Q: The target is a bacterial DUF4160 domain-containing protein: MPKVSEFLGISVYVYYEDHPPPHFHVVYSGDEAVILIDHLRVTRGRLPPRVFGLVLEWAFQHRLELGEVWRQAQAFEPLTRIPPLE

The starting nanobody, numbered sequentially along its chain, is: EVQLVESGGGLVQAGGSLRLSCAASGFTVGTALMGWYRQAPGKQRVVVASITRSGYTGYSNSVKGRFTISRDNAKNTVYLQMNSLKPEDTAVYYCAKLEYDGDSWDNDVKLYWGQGTQVTVSS

Predicted complex (target, then binder):
């Protein structure tokens, strides 16, 4: 499972061969969520409120990189790492 | 109540510049996740620029290097400076605020939109 970023105990993944719409996966402790890159809506799972806020801040900052990593995954290219929230 | 009012759109020749403004009320722009989206005729509304609460900015590949998002907390306004405009930038531009409930496990997000402002770039 390709990890594309990690910060504050939060792990972010983008999978090869995943179906549209573009999304990423977030794992924090025992919780996991699937979040759309466009509009940042959660489609599956959930995160603690404070963790979700950190993920939103990070994703808003890195919207460009998330889109590029999704493209890479669809093209079976090596995935670019995205800088952590700090 | 949250209100977003865009202005500054218009007709401009390719290579030209426009500055869009988004006047906000009902919240403070410096404490919110703010962005600019655009919708071309017959297409989906897509993000072009964003600014975080901490002031970090993000851009779509199609506008990076040409557009700059900024905010003025004293005027409670978010701006989009658009330089080197191209015909493919023709769209209705929307200011947006992303809201989420920091006290709930619902992880629900809501985007508030303004009315939009038309930008038309002629060749």
């Amino acid at each position: 499972m390709p990890k594309v970023s990690e910060f504050l105990g939060i792990s972010v993944y983008v999978y090869y061969e995943d179906h549209p719409p573009p999304h990423f996966h977030v794992v924090y402790s025992g919780d996991e969520a699937v979040i759309l890159i466009d509009h940042l809506r959660v489609t599956r799972g959930r995160l603690p409120p404070r963790v979700f806020g950190l993920v939103l801040e990070w994703a808003f900052q890195h919207r460009l990189e998330l889109g590029e990593v999704w493209r890479q995954a669809q093209a079976f290219e090596p995935l670019t790492r995205i800088p952590p929230l700090e | 109540e949250v209100q977003l009012v865009e202005s500054g759109g218009g007709l401009v020749q390719a290579g030209g510049s426009l500055r869009l403004s988004c006047a906000a009320s009902g919240f403070t722009v410096g404490t919110a996740l703010m962005g600019w989206y655009r919708q071309a005729p017959g297409k989906q509304r897509v993000v072009v620029a964003s600014i975080t609460r901490s002031g970090y900015t993000g851009y779509s590949n199609s506008v990076k290097g040409r557009f700059t998002i900024s905010r003025d907390n004293a005027k409670n306004t978010v701006y989009l400076q658009m330089n080197s405009l191209k015909p493919e930038d023709t769209a209705v531009y929307y200011c947006a605020k992303l809201e989420y409930d920091g006290d709930s496990w619902d992880n629900d997000v809501k985007l508030y939109w303004g009315q939009g402002t038309q930008v038309t770039v002629s060749s």

A: All structures and outcomes here are computed rather than measured, with each effect drawn from a comparison of predicted interfaces.

Q: What does the binder replacement Y56G, in CDR2, do?

A: Predicted binding is improved, and this candidate becomes the working design. Tyrosine rests against the target's Q61, which glycine hardly reaches. However, the binder gains hydrogen bonds from its T57 backbone to target Q61 and from framework Y37 to target R63, while its L98 shifts from target L40 to L56. Removing the ring may let the surfaces settle closer.

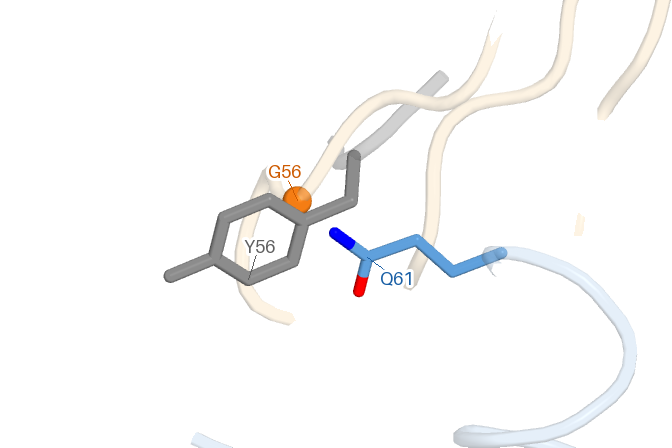
Y56G beside target Q61, with the old side chain gray, the new one orange and target residues blue. Here and below, any dashes link polar atoms that lie close in one sampled model; the discussion ignores those that don't recur across predictions.

Q: What about I51Y in CDR2 with S104M in CDR3?

A: This candidate scores far below the working design. The original residues only graze the target's F60 and P49, respectively. With both replaced, the binder has no reliably predicted placement, so contacts cannot show which change is responsible.

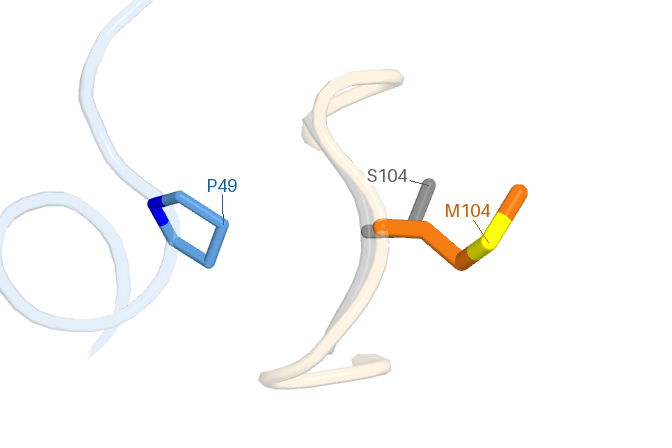
S104M near target P49.

Q: And T57K in CDR2 with D103W in CDR3?

A: Predicted binding is about unchanged, and neither is kept. Lysine loses threonine's backbone hydrogen bond to target Q61, and binder L98 leaves target L56, at no evident net cost. Tryptophan, like the aspartate before it, only skims target P49.

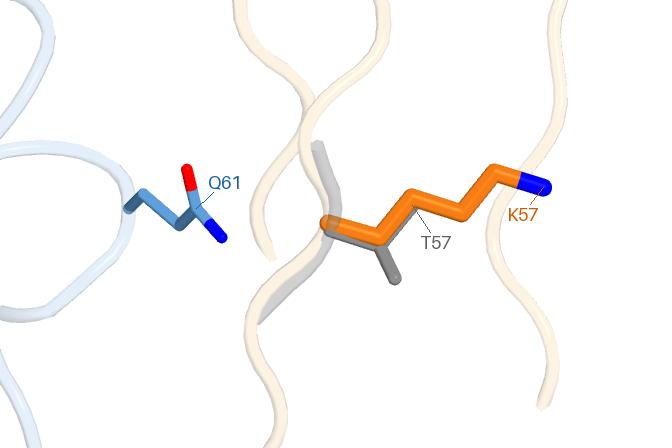
T57K beside target Q61.

Q: How do S50Y and R53H, both in CDR2, fare?

A: Computed binding goes down sharply. In the working design, S50 lies against target F60 and hydrogen-bonds to its backbone, while R53 holds target E57 through a salt bridge and a backbone hydrogen bond. The candidate yields no trustworthy arrangement. Crowding by tyrosine and loss of arginine's charge are both plausible causes.

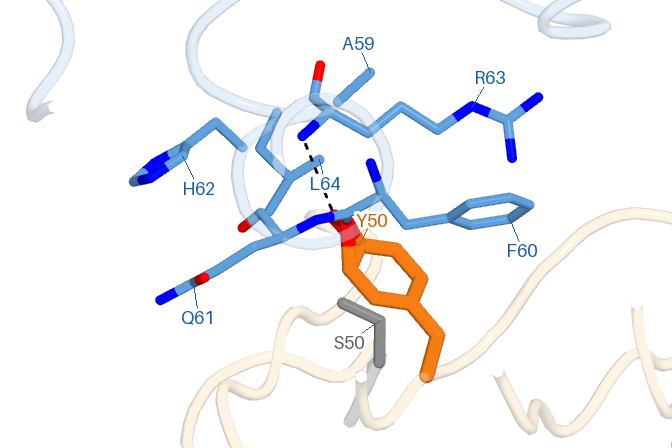
S50Y with the target stretch from A59 to L64.

Q: What happens with L33R in CDR1 and T52K in CDR2?

A: Predicted binding is greatly reduced. Leucine sits against the target's L56, E57 and F60, and threonine hydrogen-bonds to that same E57 and touches Q61. After the replacements, the binder's position is uncertain. Two long, positive side chains may not fit here, despite the nearby glutamate.

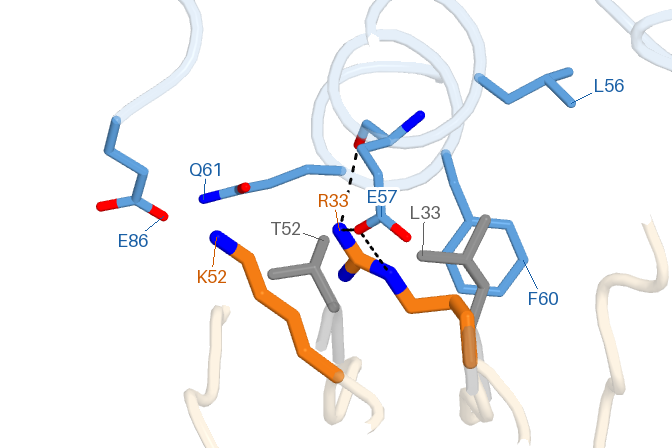
L33R and T52K among target L56, E57, F60, Q61 and E86.

Q: What do L98R and D103I do in CDR3?

A: The pair scores far below the working design. Leucine contacts the target's hydrophobic L56 and F60. Arginine keeps F60 and bonds to the backbone of target H39, but brings its charge close to target R63. Repulsion is a likely cause, though it is not separated from D103I, which stays at the fringe of target P49.

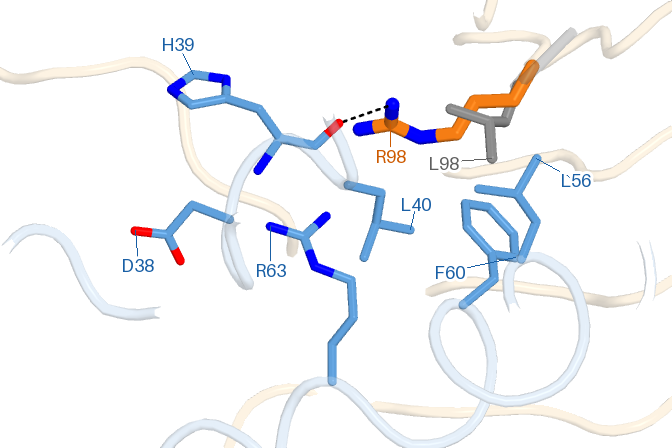
L98R among target H39, L40, L56, F60 and R63.

Q: How about T52I in CDR2 with G102A in CDR3?

A: Computed binding goes up, and both enter the working design. Isoleucine still lies against target E57 and Q61, although threonine's hydrogen bond to E57 disappears, as does one from the binder's S54 backbone. Position 102 scarcely meets target P49 either way. Extra nonpolar surface or a stiffer loop could explain the gain.

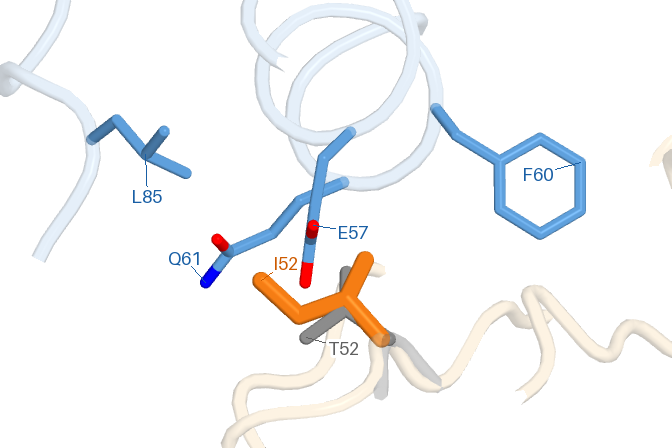
T52I among target E57, F60, Q61 and L85.

Q: What follows from A102G and S104D in CDR3?

A: Predicted binding is reduced, so A102 and S104 stay. Both positions only brush target P49 before and after, leaving the drop unexplained by contacts.

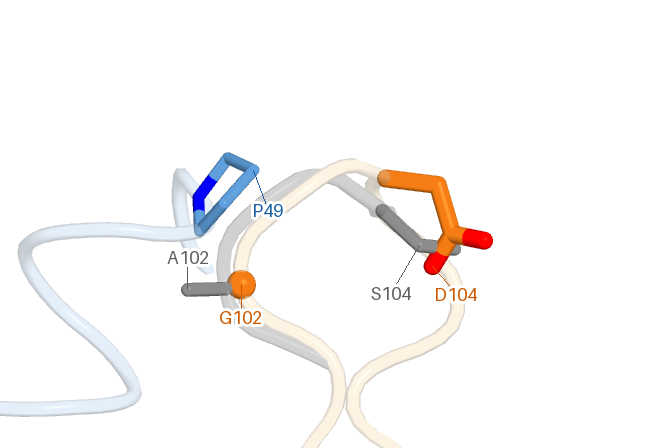
A102G and S104D near target P49.

Q: And V109T, further along CDR3?

A: It scores about level with the working design and is not adopted. Threonine resembles valine in shape and preserves the contacts with target F52 and L56. It adds a hydrogen bond to the backbone of target L40, which may just repay the cost of burying a hydroxyl.

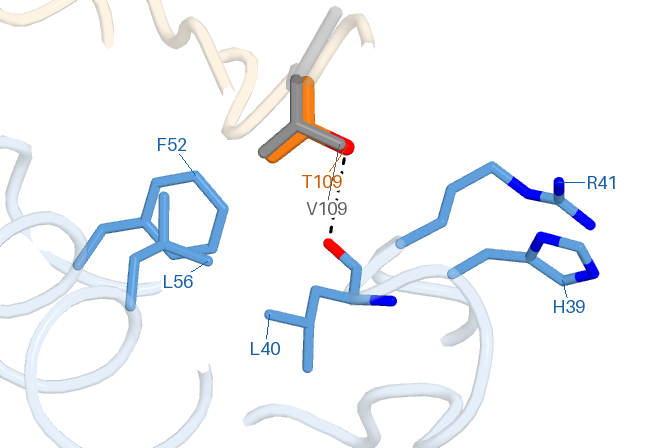
V109T among target H39, L40, R41, F52 and L56.

Q: What about S104E with L111Y, both in CDR3?

A: Predicted binding is essentially unchanged, and the working design stands. Leucine has no consistent partner at this stage, whereas tyrosine hydrogen-bonds to the backbone of target H39. Glutamate, like serine, makes little contact with target P49.

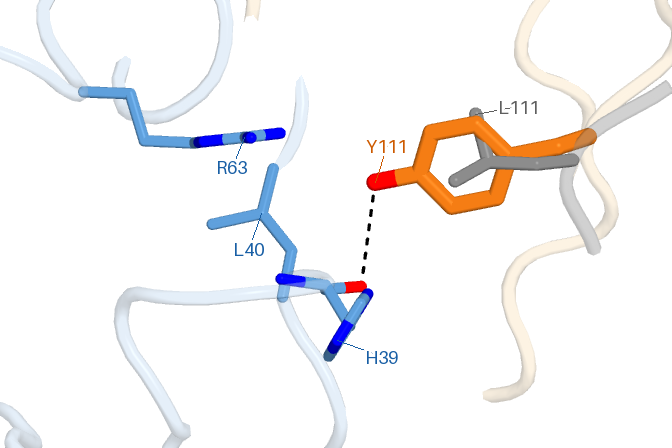
L111Y beside target H39, L40 and R63.

Q: What does S104E do alone?

A: Computed binding goes down. The faint contact with target P49 persists and offers no explanation. The result does suggest that L111Y offsets a penalty from glutamate in the previous candidate.

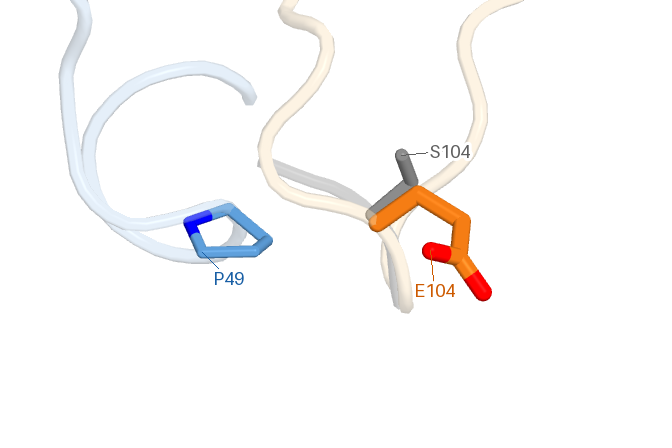
S104E near target P49.

Q: And the neighboring replacement, D103S?

A: Computed binding holds about steady, and aspartate is retained. Neither side chain does more than graze target P49, so the negative charge here seems dispensable.

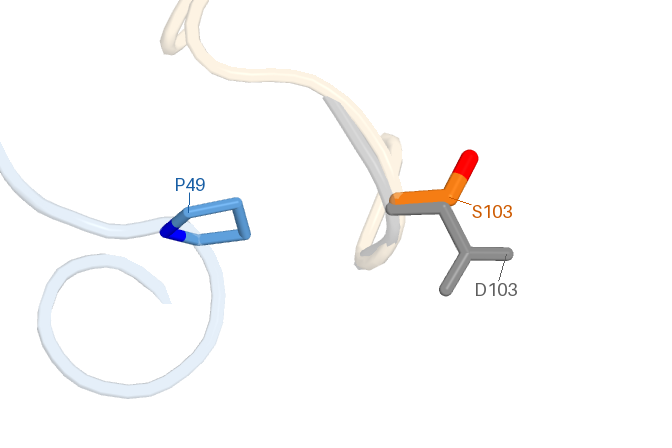
D103S near target P49.

Q: How does G56R in CDR2 fare with S104D in CDR3?

A: This candidate scores below the working design. Arginine reaches target E86 and forms a salt bridge, but the binder's T57 backbone loses its bond to target Q61. That bond is also absent with tyrosine at 56, hinting that bulk interferes. S104D, still marginal to target P49, could also account for the drop.

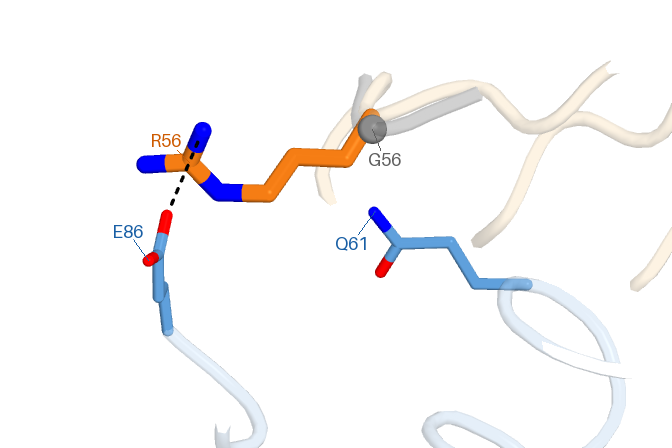
G56R with target Q61 and E86.

Q: What if D103S and S104E are combined?

A: Predicted binding is reduced. Serine 103 has no lasting target contact, and glutamate 104 only skims target P49. The single replacements point to S104E as the likely cause.

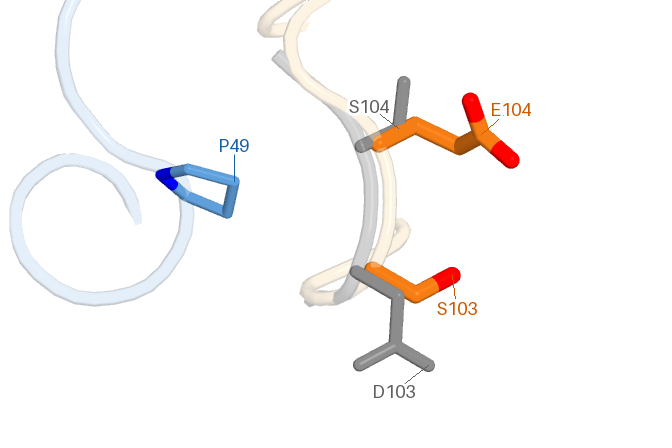
S104E and D103S near target P49.

Q: What about S50I in CDR2 with W105L in CDR3?

A: Computed binding goes down steeply. Tryptophan spreads across the target's D31, R46, L47, P48 and P49, while leucine manages only P49 and a backbone hydrogen bond to R46. Isoleucine touches target F60 and Q61 but cannot make serine's bond to the F60 backbone, and binder T57 loses its bond to Q61. The losses at either site could matter.

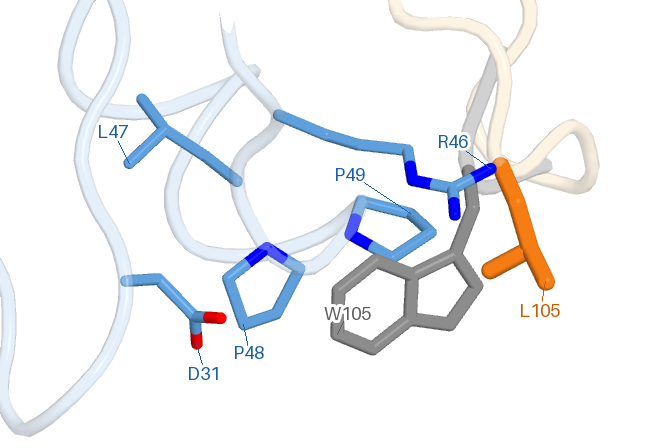
W105L among target D31, R46, L47, P48 and P49.

Q: And S104I with D108Y, both in CDR3?

A: Together they score below the working design. Old and new residues alike hardly meet target P49 and F52, respectively, so the contacts give no reason. An effect on loop shape is possible.

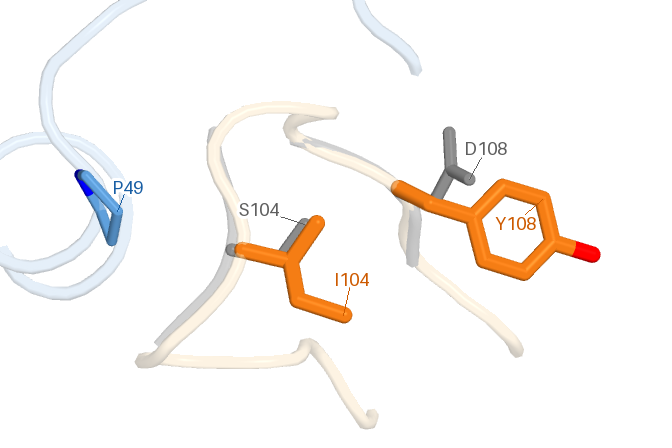
S104I and D108Y with target P49.

Q: What happens when V109T is paired with L111Y?

A: Predicted binding is improved, and both join the working design. Threonine again bonds to the backbone of target L40 while keeping F52 and L56. Tyrosine, replacing an unengaged leucine, now leans on target H39 and hydrogen-bonds to target R63. Since V109T alone changes little, the gain probably comes from tyrosine or from the two cooperating.

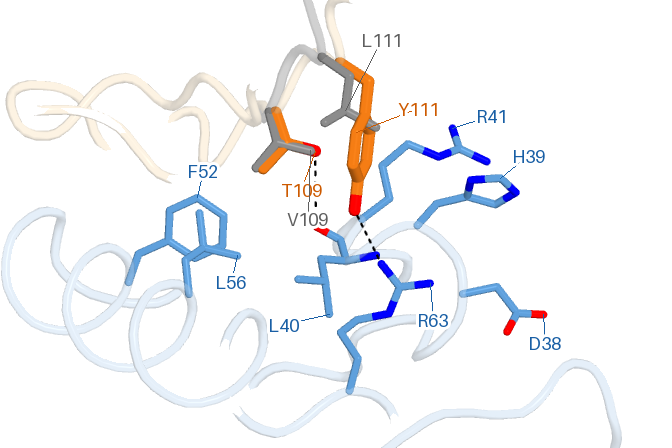
V109T and L111Y among target H39, L40, F52, L56 and R63.

Q: What does L33D do in CDR1?

A: Computed binding goes down, so leucine stays. Of leucine's target partners L56, E57 and F60, aspartate packs against only F60, and its charge sits close to E57. Binder R53 also loses its backbone bond to E57. Repulsion and reduced hydrophobic contact probably both contribute.

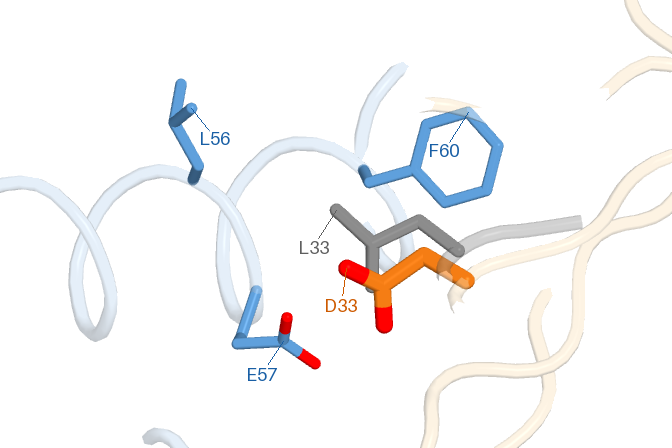
L33D beside target L56, E57 and F60.

Q: Which design comes out best overall?

A: The one carrying T52I, Y56G, G102A, V109T and L111Y scores far above the start and has a confidently predicted interface: EVQLVESGGGLVQAGGSLRLSCAASGFTVGTALMGWYRQAPGKQRVVVASIIRSGGTGYSNSVKGRFTISRDNAKNTVYLQMNSLKPEDTAVYYCAKLEYDADSWDNDTKYYWGQGTQVTVSS

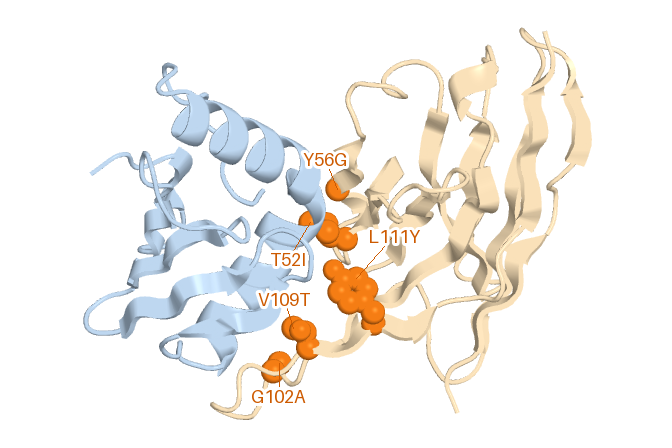
The final complex, with the target pale blue, the binder pale orange and side chains that differ from the start as orange spheres.

Q: What does this target want from a binder?

A: The predictions favor hydrophobic cover for the target's helical F52, L56 and F60, supplied by binder L33, I52, L98 and Y100. They also favor a broad aromatic at binder 105 across target R46 to P49, with N107 bonding to the backbone of target L47.

Polar partners complete the modelled interface. The binder's small S50 bonds to the target's F60 backbone, its positive R53 pairs with target E57, its T109 reaches the target's L40 backbone, and its Y37 and Y111 both bond to target R63. Glycine at binder 56 appears to leave room for T57 to engage target Q61.

The predictions disfavor charge at binder 33 and glutamate at 104, where serine is the safest choice. Arginine at 98, bulk at 50 and a smaller residue at 105 also look best avoided, although that evidence comes only from paired replacements.